User: The target is a translational machinery protein from Actinomycetota, possibly just one domain of it: MTHAHAVIWLDHRSARVVSFSLEASDTVEIESARDDQRLHRKSGIPGSGHAEDDRHLFEQVVAALDDVPAILIAGPGTAKKAFVQHLEAKHPDIARRVVGVETLDHPTHGELLAFGRTFFKRVDRLGLAPG
The starting minibinder, 81 residues long, is: SSYEYFLQMMKNLLKAIEKEFPDEKGVKDFLEKVRKDVKKDPEGWMKFLVKGLAEAPEEEDDEEFLKKMLKKLKEFLKSKQ

Structure prediction before any mutation:
Amino acid sequence: MTHAHAVIWLDHRSARVVSFSLEASDTVEIESARDDQRLHRKSGIPGSGHAEDDRHLFEQVVAALDDVPAILIAGPGTAKKAFVQHLEAKHPDIARRVVGVETLDHPTHGELLAFGRTFFKRVDRLGLAPG
Amino acid sequence: SSYEYFLQMMKNLLKAIEKEFPDEKGVKDFLEKVRKDVKKDPEGWMKFLVKGLAEAPEEEDDEEFLKKMLKKLKEFLKSKQ
Repeated sequence: MTHAHAVIWLDHRSARVVSFSLEASDTVEIESARDDQRLHRKSGIPGSGHAEDDRHLFEQVVAALDDVPAILIAGPGTAKKAFVQHLEAKHPDIARRVVGVETLDHPTHGELLAFGRTFFKRVDRLGLAPG
Repeated sequence: SSYEYFLQMMKNLLKAIEKEFPDEKGVKDFLEKVRKDVKKDPEGWMKFLVKGLAEAPEEEDDEEFLKKMLKKLKEFLKSKQ
């Protein structure tokens, strides 16, 4: 099934990639690869291991993205901006497709899907998307 | 370049507003001011666009939406003065 849009919600520990069309959606849930808390706490230095862990999480999100033309990014804190910066540095073709970045504090699946559908419903009706 | 699709979406929105209100005095000159400011502050205008689209009632038709957006464009640009 081919979807026209995606909304990505993430924090520094997890991401939810929701691909959708008018009638269908698919979701990929991703957790940080930090399975061993001893390795994380072993560094002990604030921020020293987080950038590498963030990049790993962000690449898992990239791998989960379908070839959709437009993407919304959401999250409760700083991870959403860090993810955009990562895309700009490493995946500029994906960064071009980001059309919004919004603060959402731990939405349910239904709330996240509704946010994406509401945003894109008007975009699609008015033909605002590129091309 | 970053934000390319967003910038094109904003361009298309401004064209839709101009097309919907061809008799509005000064709208063409006003929308050009908006277009220039979008290039200066793309992050601020992304927040504006997301808020406007996400808050629009589902039942609102396209003409009502575009009329409301024009009013909001004027308010937002004035607030940045």
Where do they meet?

Expert: The site is a hydrophobic patch around target V99, F115, F119, V123, L126 and L128, bordered by charged residues such as E88, R96, E102, R122 and R125. Binder helices 1, 3 and 4 and nearby loops cover it. Binder residues discussed here are numbered 66 or lower, target residues 69 or higher. All structures and binding effects are computed, and none is measured.

User: Is E4->D good or bad for binding?

Expert: Neither, by prediction. E4, in binder helix 1, rests against target R96. Aspartate keeps the charge but is shorter and only grazes that arginine, so close contact here seems dispensable. The starting sequence remains the working design.

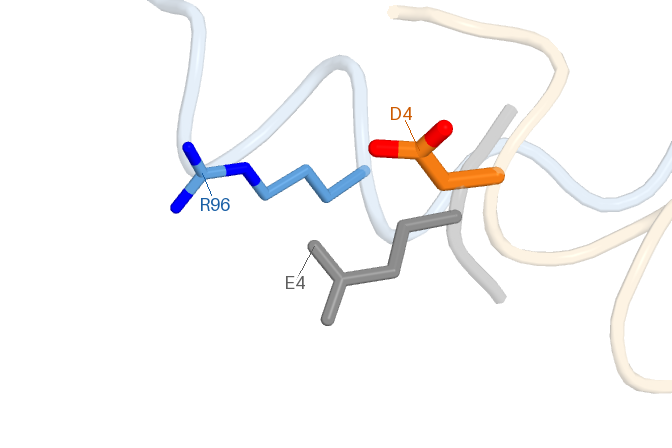
E4->D beside target R96, with the old side chain gray, the new one orange and target residues blue. Each close-up shows one of several predicted models, with close polar atoms joined by dashes; some don't hold up in repeat predictions, and the text doesn't count them.

User: Would the V50->L variant outcompete the working design for the target?

Expert: No, it is predicted to lose. V50, in helix 3, lies against target E102, F115 and F119. Leucine cannot be placed reliably, so its contacts are unknown, though it may be too long for the space. V50 stays.

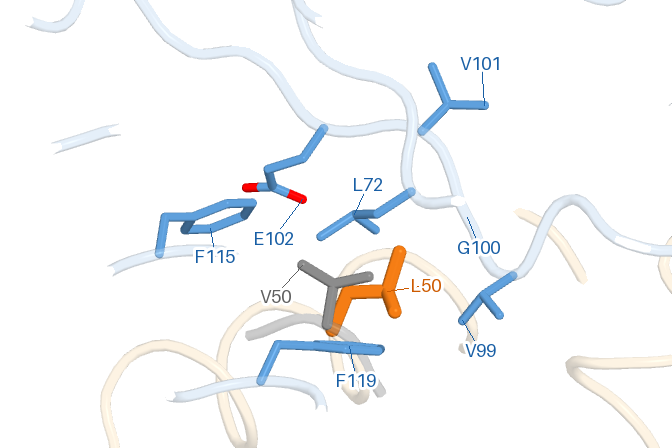
V50->L among target L72, V99, E102, F115 and F119.

User: Is binding impaired by Y5->L together with L53->F?

Expert: Not at all; predicted binding is enhanced. In helix 1, L5 trades the tyrosine's packing against target P69 and R96 for A70 and V99, keeping R97, P130 and a backbone hydrogen bond to R96. In helix 3, F53 retains the leucine's F119 and R122 and also reaches V123 and L128, while binder L49 now meets F119. Fuller hydrophobic coverage is a plausible reason, but neither mutation can be credited alone. Both enter the working design.

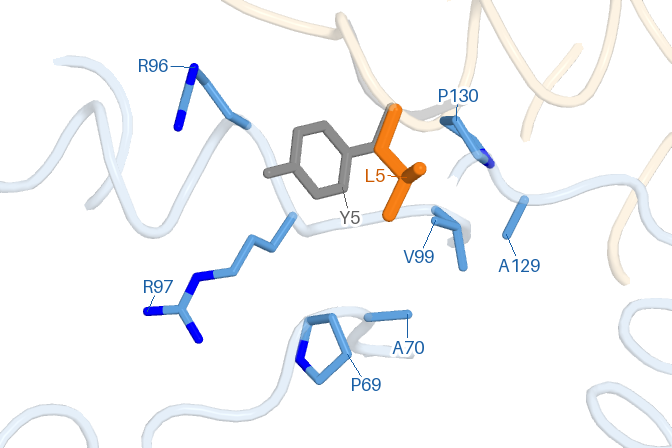
Y5->L near target P69, A70, R96, R97, V99 and P130.

User: Suppose I claim that A54->T would impair recognition of the target. True?

Expert: Not true; recognition is predicted to improve. A54, in helix 3, touches target F115, whereas threonine reaches both F115 and F119. Its small branched side chain probably fills spare room beside the two rings. T54 is carried forward.

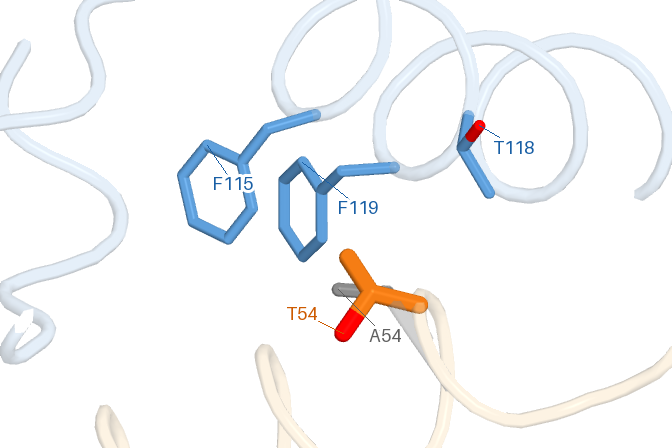
A54->T beside target F115, T118 and F119.

User: Say we engineer L5->W and V50->I into the binder. Gain, loss, or no real change?

Expert: A large predicted loss. W5 picks up target A129 but loses R97 and the backbone hydrogen bond to R96. I50 gains L72 and gives up E102, and binder M9 and M46 lose V99 and V98 respectively. Added bulk may unseat the helices, though this variant cannot divide the blame. Neither mutation is kept.

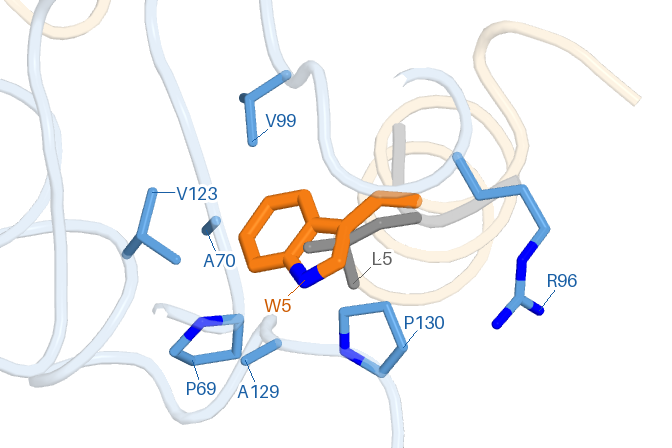
L5->W near target P69, A70, R96, V99, A129 and P130.

User: What does S1->W do to binding strength?

Expert: Predicted strength falls sharply. S1, at the binder's N-terminus, only brushes target R96. Tryptophan lies against V98 and hydrogen-bonds through its backbone to E88, but its neighbors rearrange. Binder S2 moves from E88 to R96 and V98, Y3 loses its hydrogen bond to E88, and E4 leaves R96. The new contacts apparently do not repay that disruption, so S1 stays.

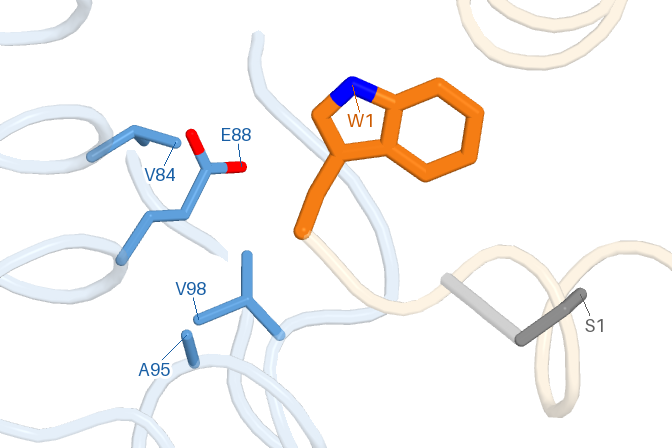
S1->W near target V84, E88, A95 and V98, with the old binder laid onto the new pose.

User: Is V50->I on its own good or bad for binding?

Expert: Bad, according to the prediction. Isoleucine reaches target L72 but loses F119, and binder M46 slips off V98. As with leucine, one extra carbon seems too much here. The loss is smaller than with L5->W alongside, suggesting that the tryptophan does harm too. V50 is retained.

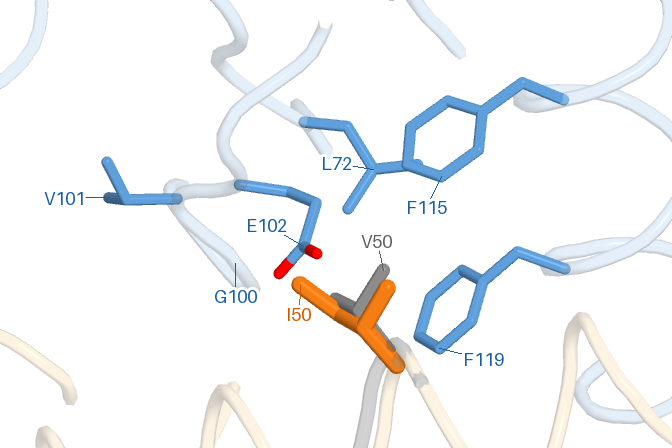
V50->I among target L72, G100, E102, F115 and F119.

User: Would the L66->E variant outcompete the working design?

Expert: No, it is expected to lose. Either side chain at this helix 4 position only skims target L126, so the contacts do not explain the result. A charge may be unwelcome beside that leucine, or L66 may support the binder's own fold. It stays leucine.

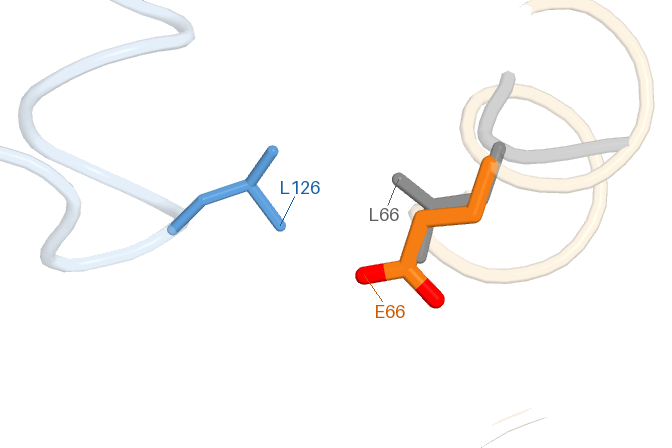
L66->E beside target L126.

User: Does D61->S impair binding?

Expert: No, predicted binding is preserved. D61, in the loop before helix 4, has only glancing contact with target R122 and R125, as does serine. Its negative charge seems to add little despite the nearby arginines. The working design is unchanged.

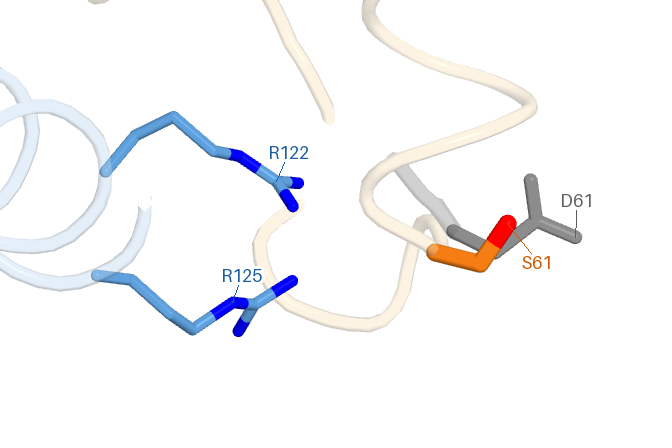
D61->S near target R122 and R125.

User: True or false: F53->Y would impair recognition of the target.

Expert: True, and the predicted damage is large. Tyrosine keeps target F119, V123 and L128 but loses R122, while binder L13 comes away from L128 and M46 from V98. The added hydroxyl probably fits poorly in these greasy surroundings, where it would shed water with no obvious partner. F53 stays.

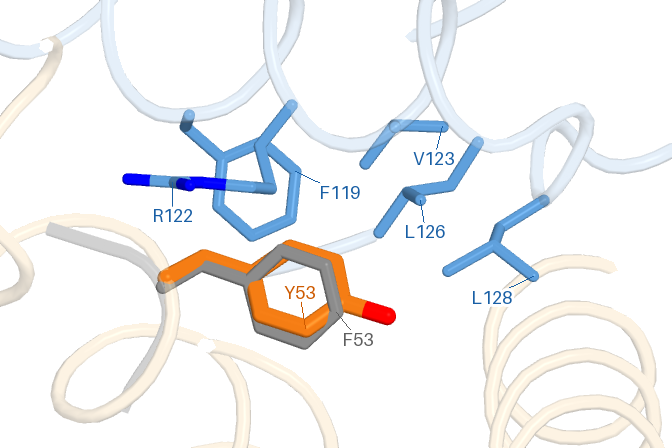
F53->Y among target F119, R122, V123, L126 and L128.

User: With Q8->M and F53->W together, is there a gain, a loss, or no real change?

Expert: A large loss is predicted. M8, in helix 1, touches target P130 as glutamine does, and W53 has the same partners as phenylalanine. However, binder L5 loses its backbone hydrogen bond to R96, and M46 loses V98. The larger ring might push the binder out of position, but the two mutations are not separated. Both are dropped.

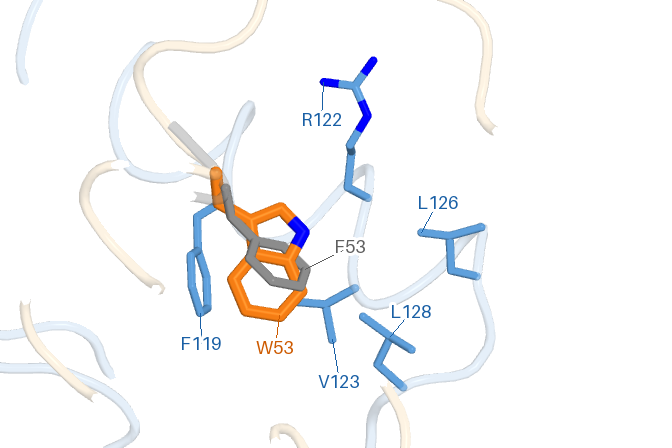
F53->W among target F119, R122, V123, L126 and L128.

User: Identify the impact of M9->Y on binding strength.

Expert: Predicted strength increases. M9, in helix 1, contacts target V99, F119, V123 and A129. Tyrosine holds all of these and adds F120 and L128, and binder L66 settles against L126. A broad aromatic ring seems to fill this hydrophobic hollow better than a slender methionine. Y9 joins the working design.

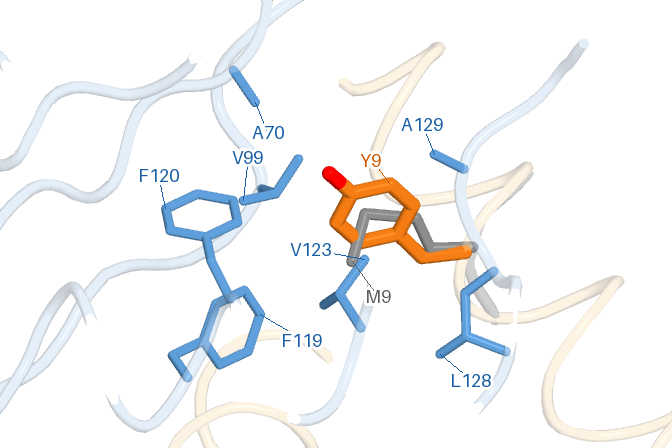
M9->Y among target V99, F119, F120, V123, L128 and A129.

User: Are Y3->E and K51->Y together good or bad for binding?

Expert: Very bad, by prediction. In the working design, Y3 in the N-terminal loop hydrogen-bonds to target E88, and K51 in helix 3 just reaches E102. Neither new residue can be placed with confidence. Glutamate could repel E88, and tyrosine removes a positive charge near E102, but either might be responsible. Neither is adopted.

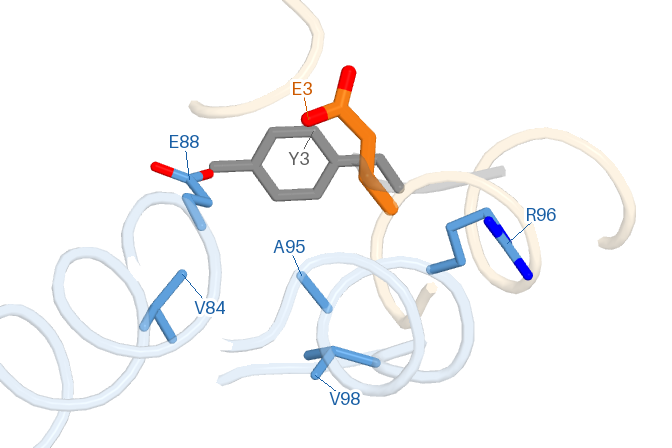
Y3->E near target V84, E88, A95, R96 and V98, with the variant laid onto the earlier design's pose.

User: Would the K51->I variant outcompete the working design?

Expert: Plausibly not; their predicted binding is evenly matched. Isoleucine sits against target E102, which lysine only grazes, yet brings no advantage. The lysine's charge therefore seems unnecessary, which makes Y3->E or the bulk of Y51 a likelier cause of the previous loss. K51 remains.

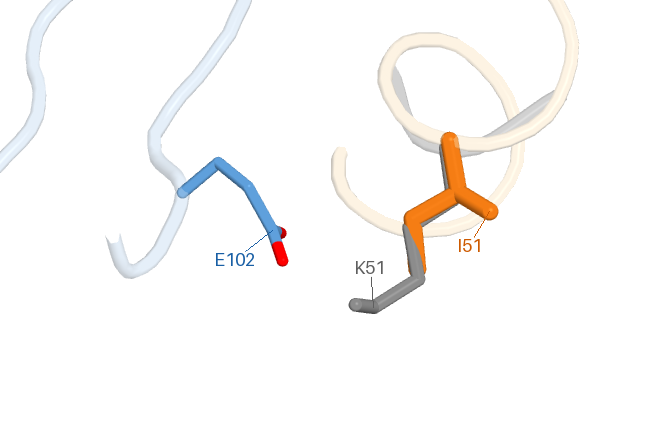
K51->I beside target E102.

User: Is binding impaired by E4->A?

Expert: No, it is expected to hold. In the current working design, E4 forms a salt bridge with target R96. Alanine still touches the arginine but cannot pair with its charge. Salt bridges at an interface's edge often contribute little because water competes for both partners, which may apply here. E4 stays.

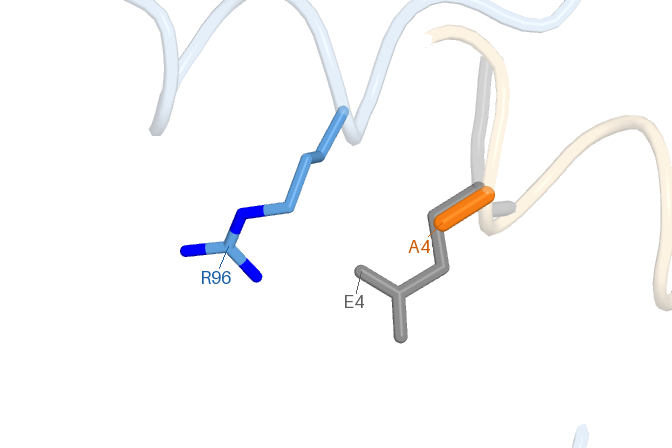
E4->A beside target R96.

User: And E4->Q would impair recognition. Is that true?

Expert: Not true; predicted recognition stays steady. Glutamine keeps glutamate's length and its contact with target R96, without the salt bridge. Taken with aspartate and alanine, this suggests that neither charge nor length matters much at position 4. The mutation is not taken up.

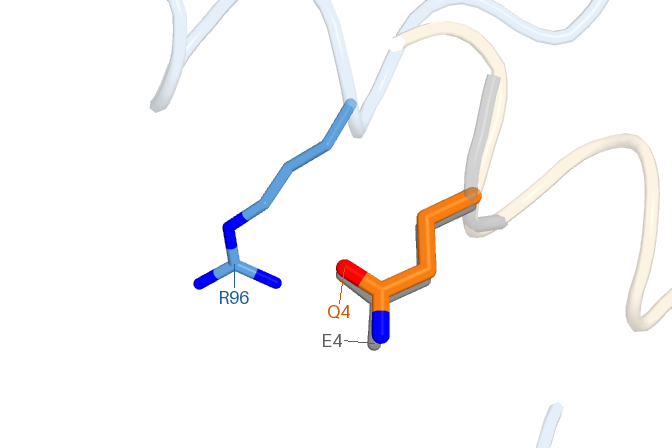
E4->Q beside target R96.

User: Say we introduce S1->D and L5->M. Gain, loss, or no real change?

Expert: No real change is predicted. D1 stays as marginal to target R96 as serine. M5 swaps A70 for P69 and keeps R97, V99, P130 and the backbone hydrogen bond to R96. Binder Y3 and E4 add backbone hydrogen bonds to A95 and R96, with no net benefit. Flexible methionine seems a fair substitute for leucine, at least in this pairing. S1 and L5 remain.

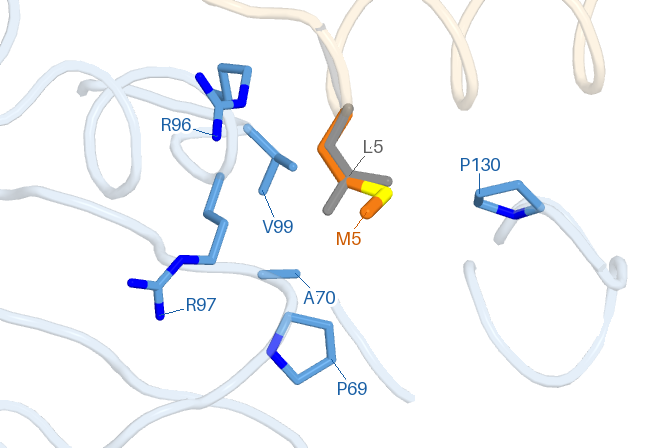
L5->M near target P69, A70, R96, R97, V99 and P130.

User: How does F53->E affect binding strength?

Expert: Predicted strength drops steeply. F53 nestles among target F119, R122, V123 and L128, while glutamate has no dependable modelled position. Although R122 is positive, the pocket is mostly hydrophobic, and replacing a ring with a buried charge is probably costly. F53 is kept.

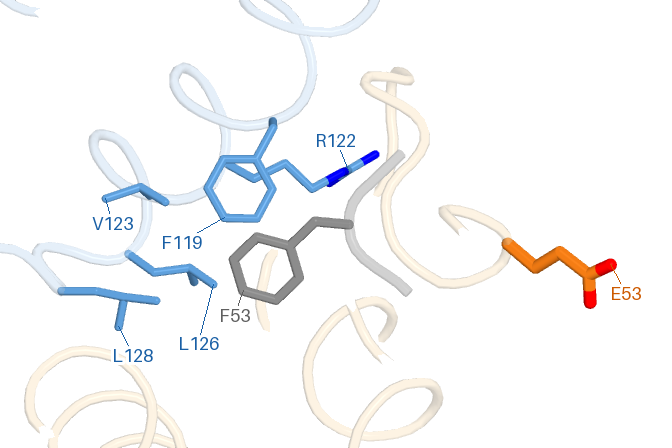
F53->E among target F119, R122, V123, L126 and L128, with the variant laid onto the earlier design's pose.

User: Is V50->T good or bad for binding?

Expert: Neither, as modelled. Threonine loses target G100 and F119 and keeps E102 and F115, while newly touching V101 and hydrogen-bonding to its backbone. It is about valine's size, unlike leucine and isoleucine, so size seems to matter more here than strict hydrophobicity. V50 stays.

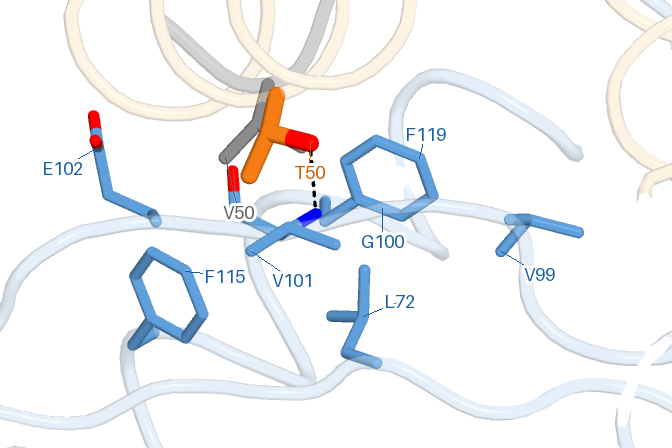
V50->T among target V99, G100, V101, E102, F115 and F119.

User: Which design comes out best overall?

Expert: The one carrying Y5->L, M9->Y, L53->F and A54->T. Its predicted binding is far better than the starting design's, and its interface is modelled with confidence.
Its sequence is: SSYELFLQYMKNLLKAIEKEFPDEKGVKDFLEKVRKDVKKDPEGWMKFLVKGFTEAPEEEDDEEFLKKMLKKLKEFLKSKQ

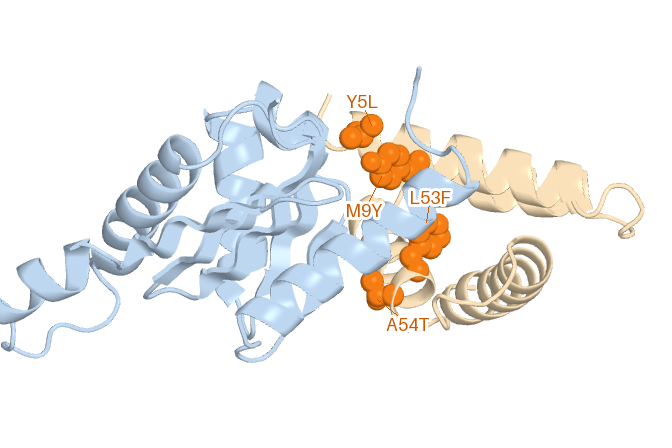
The whole final complex, with the target pale blue, the binder pale orange and side chains that differ from the start as orange spheres.

User: What does this target want from a binder?

Expert: The predictions favor closely fitted coverage of the hydrophobic patch around target V99, F119, V123 and L128. That means tyrosine at binder position 9, phenylalanine at 53, and leucine or perhaps methionine at 5, with its backbone bonded to R96. Beside target F115 and F119, they favor small branched residues: valine or threonine at 50 and threonine at 54. Leucine at 66 is preferred over glutamate near target L126.

Around the rim, the best model has binder Y3 hydrogen-bonded to target E88, and E58 and D62 paired with K121 and R125, though none of these is tested alone. Binder positions 4, 51 and 61 tolerate losing their charges.

The predictions disfavor a hydroxyl or negative charge at 53, side chains larger than valine at 50, and tryptophan at 1. Tryptophan at 5 or 53 is also suspect, although each appears only alongside another mutation.